# Reshaping an antibody interface against a HicB antitoxin

The target was a HicB family antitoxin from a type II toxin-antitoxin system in Acidobacteriota, possibly a single domain of the full protein. Its binding site spanned β-strands and neighboring helices, mixing hydrophobic side chains with charged ones.

Target sequence: MKSEAVSLPVIAGVPLDCSFWLEDDGWSGVCERLSVIVRGGSFEDAKKNMEAALQDHIERVLCEHLGRSSQRIA

Starting antibody Fv: VH: EVQLQQSGAELVKPGASVKISCKASGYIFRPHEMNWVKQSRGKSLEWIGYILPVFGRTNYNQRFKGKATLTVDKSSSTAYIQLNSLTSEDSAVYYCARLINLLLGAMDYWGQGTSVTVSS VL: DIVMTQTTSSLSASLGDRVTISCRASQDIRNGLNWYQQKPDGTVKLLLYYTSFLHSGVPSRFSGSGSGTDYSLTISNLEPEDIATYYCQQYEDDTSTFGGGTKLEIK

This is the structural model for those sequences.
């Protein structure tokens, strides 16, 4: 039986609880499980910043544990 | 470089209180739980509790409720443990330790320890 | 409460040996187990997290394994710097519990 190597694009959803609150100088958000904190000028900005920070954090962790470069995956 | 620098050794009388500091540097302080661990001479590590600096939320080992109080000063990135009504049973080394995150539950950086000696 | 048991409190071995330190949990901890090294001077360092992942800077002669309630730390090619006490730790449900420790001595 002949084997073939193929690249499979996999998308997985990971539910991560985040808390957002208003402070004197804008919004803050924290993901306690991953110890990630962000700032934003609005709730929507803080949420967007959190989504980006969590994505970056997960990608970095995967690179460290899988030996992958920081090269983008198409 | 992540560092946790604890205050110096304490020699105190029974019935007194002591407050130990743990100054954090080299990372973003607010989102990481700070744990405190007791070790009596020749004994194992015993978890006291944690504080989450961003909210000041604490959780204590039941055995230390009423004995230990955990606080933080976010502006100086410093965590504190106050030990009340000291007895000889409180003589130990006390460590602060940063939690990497809740998913892994690992204390990846530890302070150097602070010796507390309660003498009659 | 989850009780962590290290049945061997002291272990004696020779340089170059392969040693295994055991840790048992009173219930399934779903691989949520970490290992720490405490040197004789009191310095504590994380060795492994989540059963088998090496913390940054830890030599590859350290390895971890296990599942469910039974876990182990293995040190291959024992070196003098490995004289220490080794602790396992679980972190289920917002609490932490350490094992009683295993003191490793070089004979």
């Amino acid at each position: 039986m002949k084997s073939e190597a193929v690249s499979l694009p996999v998308i997985a959803g990971v539910p991560l609880d985040c808390s957002f609150w208003l402070e004197d100088d804008g919004w803050s958000g924290v993901c306690e499980r991953l110890s990630v904190i962000v700032r934003g000028g609005s709730f929507e900005d803080a949420k967007k910043n959190m989504e980006a920070a969590l994505q970056d954090h997960i990608e970095r962790v995967l690179c460290e544990h899988l030996g992958r470069s920081s090269q983008r995956i198409a | 470089e992540v560092q946790l620098q604890q205050s110096g050794a304490e020699l105190v009388k029974p019935g007194a209180s002591v407050k130990i500091s743990c100054k954090a540097s080299g990372y973003i302080f607010r989102p990481h739980e700070m744990n405190w661990v007791k070790q009596s001479r020749g004994k194992s590590l015993e978890w006291i509790g944690y504080i989450l600096p961003v909210f000041g939320r604490t959780n204590y080992n039941q055995r230390f409720k009423g004995k230990a109080t955990l606080t933080v000063d976010k502006s100086s990135s410093t965590a504190y443990i106050q030990l009340n009504s000291l007895t000889s049973e409180d003589s130990a080394v006390y460590y602060c330790a940063r939690l990497i995150n809740l998913l892994l539950g690992a204390m990846d950086y530890w302070g150097q320890g602070t010796s507390v000696t309660v003498s009659s | 409460d989850i009780v962590m048991t290290q049945t061997t409190s002291s272990l004696s071995a020779s340089l170059g040996d392969r040693v295994t330190i055991s840790c048992r949990a009173s219930q399934d901890i779903r691989n949520g187990l970490n290992w720490y090294q405490q040197k004789p001077d009191g310095t504590v360092k994380l060795l492994l997290y989540y059963t088998s992942f090496l913390h940054s800077g830890v030599p590859s002669r350290f390895s971890g394994s296990g599942s469910g309630t039974d876990y182990s730390l293995t040190i291959s090619n024992l070196e003098p710097e490995d004289i220490a006490t080794y602790y396992c730790q679980q972190y289920e449900d917002d609490t932490s519990t350490f094992g009683g420790g295993t003191k490793l001595e070089i004979k």

All structures and binding outcomes here were computational predictions, and none was measured. Antibody residues carry H: for the heavy chain or L: for the light chain, while target residues have no prefix. Numbering runs sequentially along each chain.

In the starting model, CDR-H1 lay against Ser35 and Ile37 and formed a salt bridge with Glu23. CDR-H2 covered Trp21, Val30 and Glu32, CDR-H3 ran along Arg33 and Leu34, and CDR-L2 reached His65. Each mutant was built from and compared with the best design so far, called the reference.

## H:Leu104→Tyr

This CDR-H3 replacement left predicted binding about the same. The leucine had made no steady target contact, whereas tyrosine packed against His65 and hydrogen-bonded to it. H:Phe55 also picked up Glu32. The added contacts brought no clear advantage, and the starting design remained the reference.

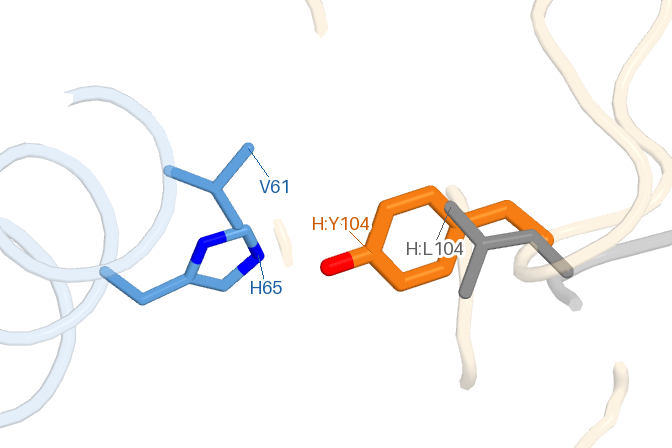
H:Leu104→Tyr beside Val61 and His65, with the old side chain in gray, the new one in orange and target residues in blue. These views use one predicted model apiece and draw its polar contacts as dashes; some don't hold up in repeat predictions, and the text doesn't count them.

## H:Leu52→Gln

Glutamine at this CDR-H2 position was predicted to be roughly neutral. Leucine had rested against Glu32, a plausible neighbor for a polar amide, but the mutant's placement was too uncertain to assign contacts. Leucine stayed.

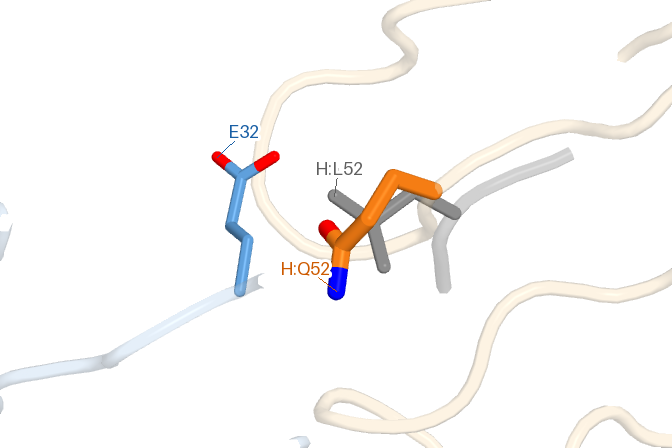
H:Leu52→Gln next to Glu32.

## H:Leu103→Asp

Putting aspartate here in CDR-H3 brought a predicted loss. Leucine had packed on Leu34 while its backbone hydrogen-bonded to that of Arg33. The mutant had no reliable binding geometry, so the cause remained unclear, and it was set aside.

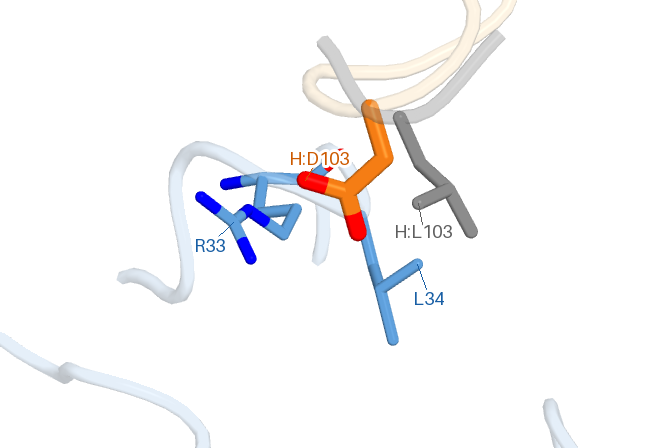
H:Leu103→Asp laid onto the earlier design's pose, with Arg33 and Leu34.

## H:Glu33→His

A large predicted gain followed this CDR-H1 replacement. Glutamate had no stable target partner, and histidine only grazed Glu32 and Ser35. Elsewhere, L:Asp94 formed a salt bridge with Arg33, and H:Phe55 gained contact with Glu32 as H:Leu102 lost it.

Since histidine touched so little, the benefit may have come from removing a negative charge near the target's Glu32. This mutant became the reference.

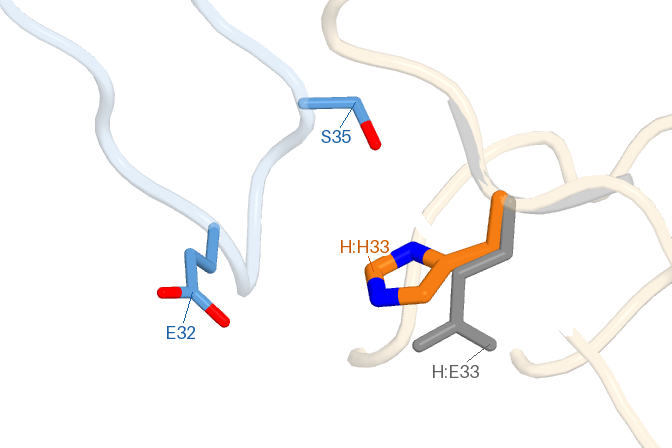
H:Glu33→His near Glu32 and Ser35.

## H:His32→Tyr + H:Ile100→Ser

Together, these replacements caused a large predicted loss. H:His32 in CDR-H1 had packed on Ser35, which H:Ile100 in CDR-H3 touched lightly. Enlarging one and shrinking the other may have disturbed the fit around that serine, but the mutant could not be placed with confidence and neither replacement could be singled out. Both were dropped.

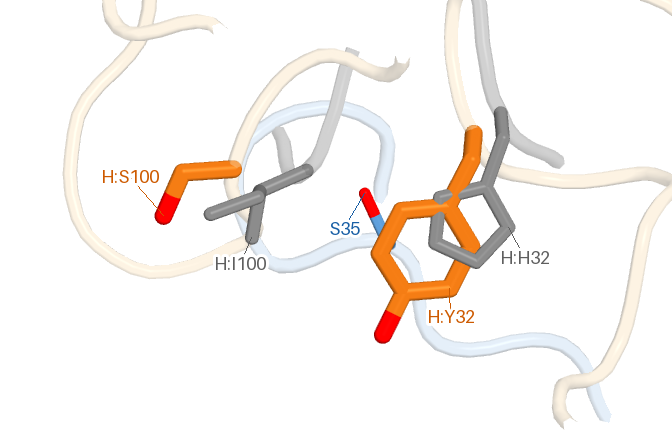
H:His32→Tyr + H:Ile100→Ser around Ser35.

## L:Tyr49→Ser

Shortening this framework residue made little predicted difference. In the reference, tyrosine hydrogen-bonded to His65, while serine made no lasting contact. That bond appeared dispensable, although removing it offered nothing, and tyrosine was retained.

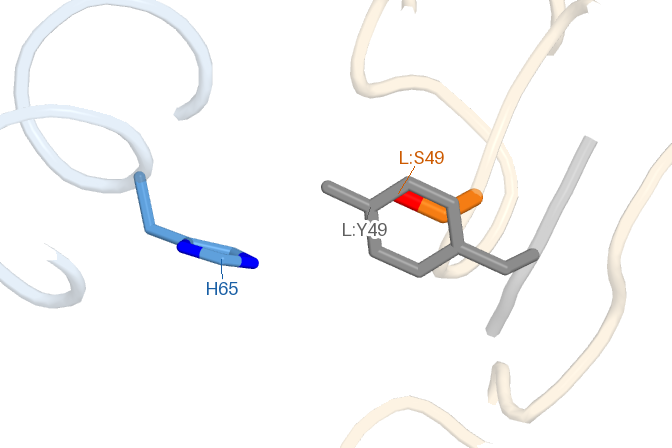
L:Tyr49→Ser beside His65.

## H:His32→Asn + H:Phe55→His

The predicted loss for this pair was large. Asparagine merely brushed Ser35, where histidine had packed. In CDR-H2, phenylalanine had covered Ser19, Trp21, Val30 and Glu32, but its smaller, more polar successor kept only Trp21. H:Arg30 also lost Ile37.

H:His33 gained packing and a hydrogen bond with Glu32, and H:Leu102 touched that residue again, without rescuing the mutant. Thinner packing along the strands was a plausible cause, though the two replacements could not be separated. The reference stood.

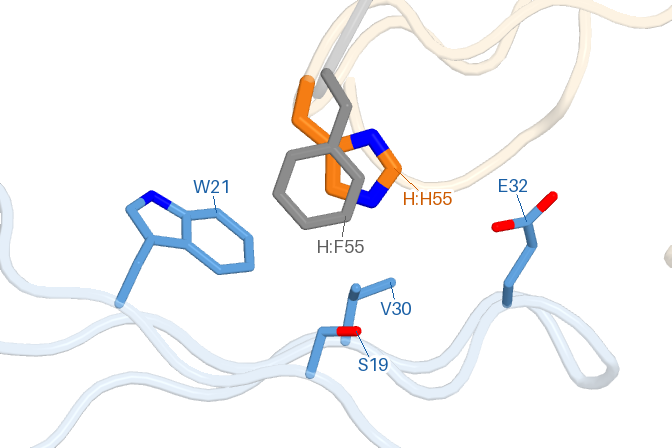
H:Phe55→His among Ser19, Trp21, Val30 and Glu32.

## H:Leu103→Tyr

Predicted binding held about level with tyrosine here. The backbone hydrogen bond to Arg33 survived, while packing on Leu34 and the bond from L:Tyr49 to His65 disappeared. Leucine's particular shape therefore seemed unnecessary, but the mutant was not adopted.

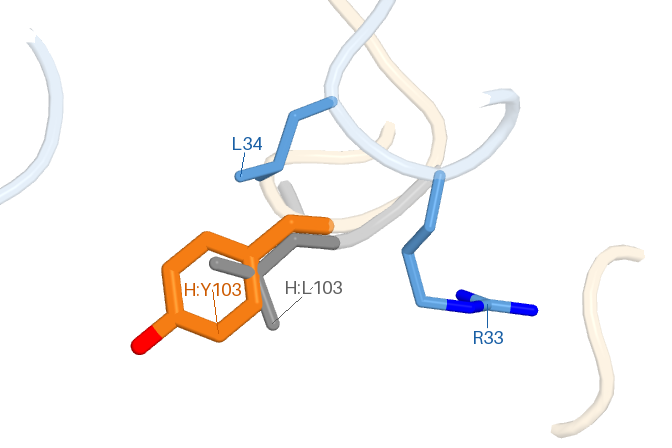
H:Leu103→Tyr alongside Arg33 and Leu34.

## H:Leu103→Asp + H:Leu104→Tyr

This combination produced a predicted gain. Aspartate gave up leucine's backbone hydrogen bond to Arg33, but formed a salt bridge with that arginine and packed on both it and Leu34. Tyrosine lightly touched Val61, Glu64 and His65, where leucine had made no steady contact. L:Tyr50 gained packing on His65 as L:Tyr49 lost its bond there.

In the starting design, the aspartate alone had been a predicted loss and the tyrosine neutral. They may have helped each other, or the earlier removal of H:Glu33 may have made room for another negative charge. Both were carried into the new reference.

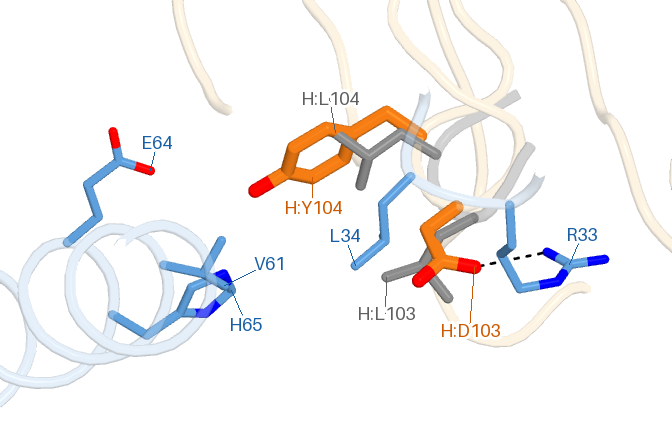
H:Leu103→Asp + H:Leu104→Tyr with Arg33, Leu34, Val61, Glu64 and His65.

## H:Leu52→Val + H:Phe55→Asn

Changing both CDR-H2 residues led to a large predicted loss. Leucine had packed on Glu32, and phenylalanine across the patch around Trp21. Smaller side chains would be expected to cover less of this surface, although no dependable pose emerged to confirm it. The pair was discarded, again with the blame undivided.

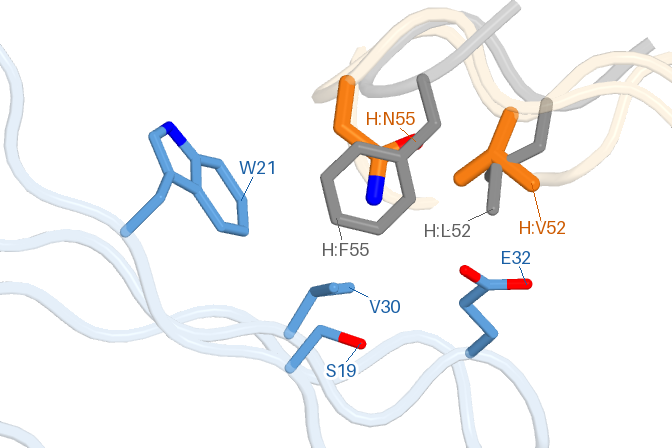
H:Leu52→Val + H:Phe55→Asn facing Ser19, Trp21, Val30 and Glu32.

## H:Leu102→Gln

This single CDR-H3 replacement was enough for a large predicted loss. Glutamine preserved the backbone hydrogen bond to Arg33 but lost leucine's packing against it. H:Val54 also lost Val30, H:Phe55 lost Ser19 and H:Asp103 lost Leu34, while H:Tyr104 gained packing on His65.

Arginine's side chain has a nonpolar stretch, and leucine's fit against Arg33 may have helped seat the surrounding loops. Leucine was kept.

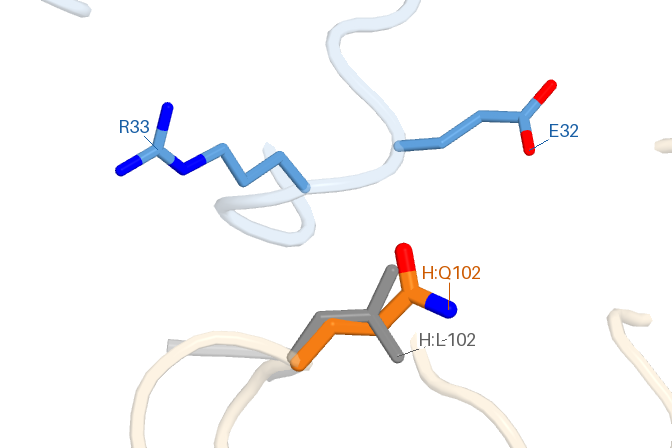
H:Leu102→Gln near Glu32 and Arg33.

## H:Pro31→Trp

Tryptophan in this CDR-H1 position gave a large predicted loss and was rejected. Proline had packed on Ser35 and Ile37, with a backbone hydrogen bond to Ser35. The mutant's pose was unresolved, but a bulky indole could have crowded the strand, and losing proline's rigidity could have loosened the loop.

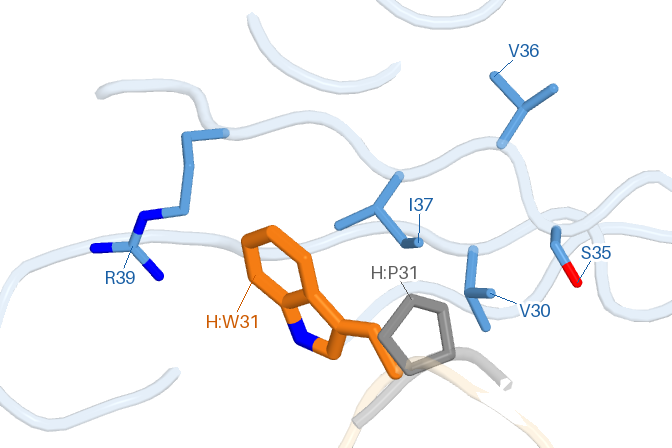
H:Pro31→Trp with Val30, Ser35, Val36, Ile37 and Arg39.

## H:Leu102→Tyr + L:Asp94→Glu

Another large predicted loss came from this pair. Both original residues had engaged Arg33, leucine through packing and its backbone, and the CDR-L3 aspartate through a salt bridge. Both replacements were larger and may have spoiled that fit, but the model was too uncertain to show how. Neither was kept.

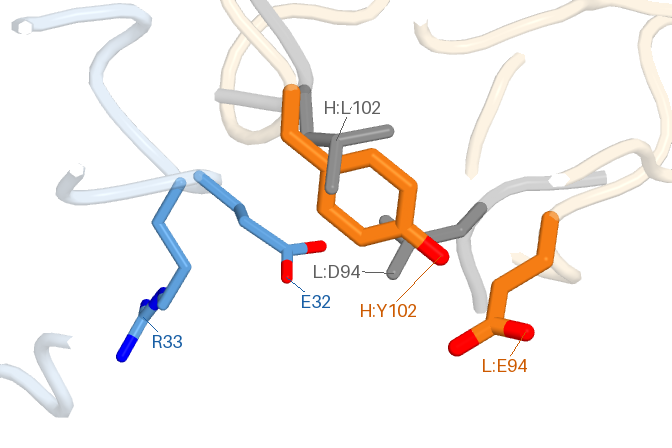
H:Leu102→Tyr + L:Asp94→Glu near Glu32 and Arg33.

## H:Leu52→Gln in the updated reference

This time, glutamine delivered a predicted gain. It packed on Glu32 as leucine had. H:Ile100 gained a backbone hydrogen bond to Ser35, while H:Phe55 lost contact with Val30 and Glu32.

An amide may suit this charged neighbor, but the contacts did not fully explain the result. Its earlier neutrality suggested that the benefit depended on the intervening replacements. The mutant became the reference.

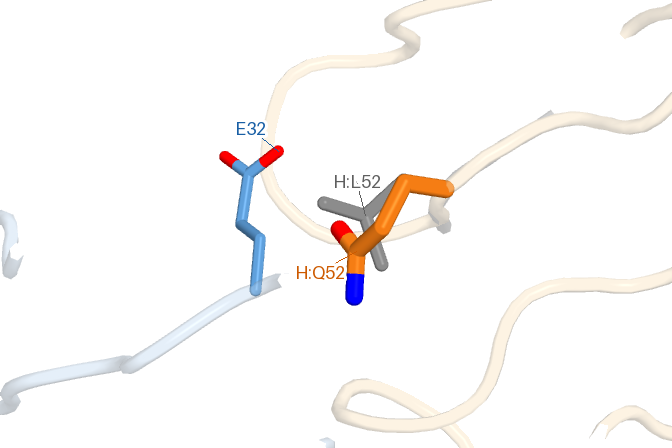
H:Leu52→Gln against Glu32.

## H:Leu102→Tyr

On its own, this replacement resulted in a large predicted loss. Leucine had supplied packing and a backbone bond to Arg33, and the tyrosine mutant had no trustworthy pose. Tyrosine could thus have accounted for the earlier paired loss, leaving L:Asp94→Glu unjudged. With glutamine also disfavored, the position appeared to need a compact, nonpolar side chain. The reference was unchanged.

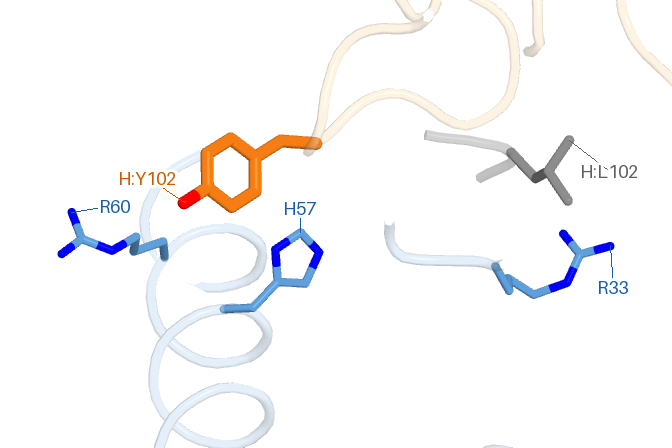
H:Leu102→Tyr laid onto the earlier design's pose, with Arg33, His57 and Arg60.

## The resulting design

The best design carried H:Glu33→His + H:Leu52→Gln + H:Leu103→Asp + H:Leu104→Tyr. It showed a large predicted gain over the start, with a confidently modeled interface.

Final antibody Fv: VH: EVQLQQSGAELVKPGASVKISCKASGYIFRPHHMNWVKQSRGKSLEWIGYIQPVFGRTNYNQRFKGKATLTVDKSSSTAYIQLNSLTSEDSAVYYCARLINLDYGAMDYWGQGTSVTVSS VL: DIVMTQTTSSLSASLGDRVTISCRASQDIRNGLNWYQQKPDGTVKLLLYYTSFLHSGVPSRFSGSGSGTDYSLTISNLEPEDIATYYCQQYEDDTSTFGGGTKLEIK

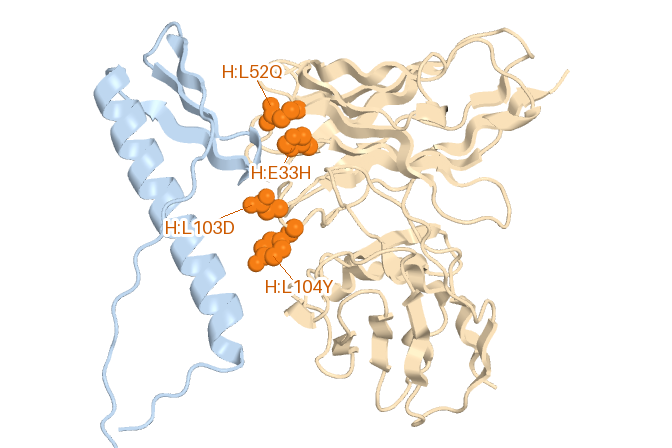
The final complex, with the target in pale blue, the antibody in pale orange and side chains that differ from the start as orange spheres.

## What the predictions favored

The predictions favored surrounding Arg33 with leucine at H:102 for packing and backbone bonding, and aspartates at H:103 and L:94 for salt bridges. H:Asp103 paid off only in the presence of H:His33 and H:Tyr104. Near Glu32, they favored histidine over glutamate at H:33 and, in the later design, glutamine at H:52, while H:Arg57 supplied a salt bridge.

Along the strands, the preferred design kept compact H:Pro31 and H:His32 against Ser35, H:Arg30 paired with Glu23, and hydrophobic H:Val54 and H:Phe55 on Trp21. Support for H:His32 and H:Phe55 came only from paired replacements. Aromatic residues, including H:Tyr104, lined Glu64 and His65, though individual hydrogen bonds to His65 seemed to matter little.

The changes to avoid, by these predictions, were an acid at H:33, a bulky residue at H:31, a polar or aromatic residue at H:102 and, more tentatively, a smaller polar residue at H:55.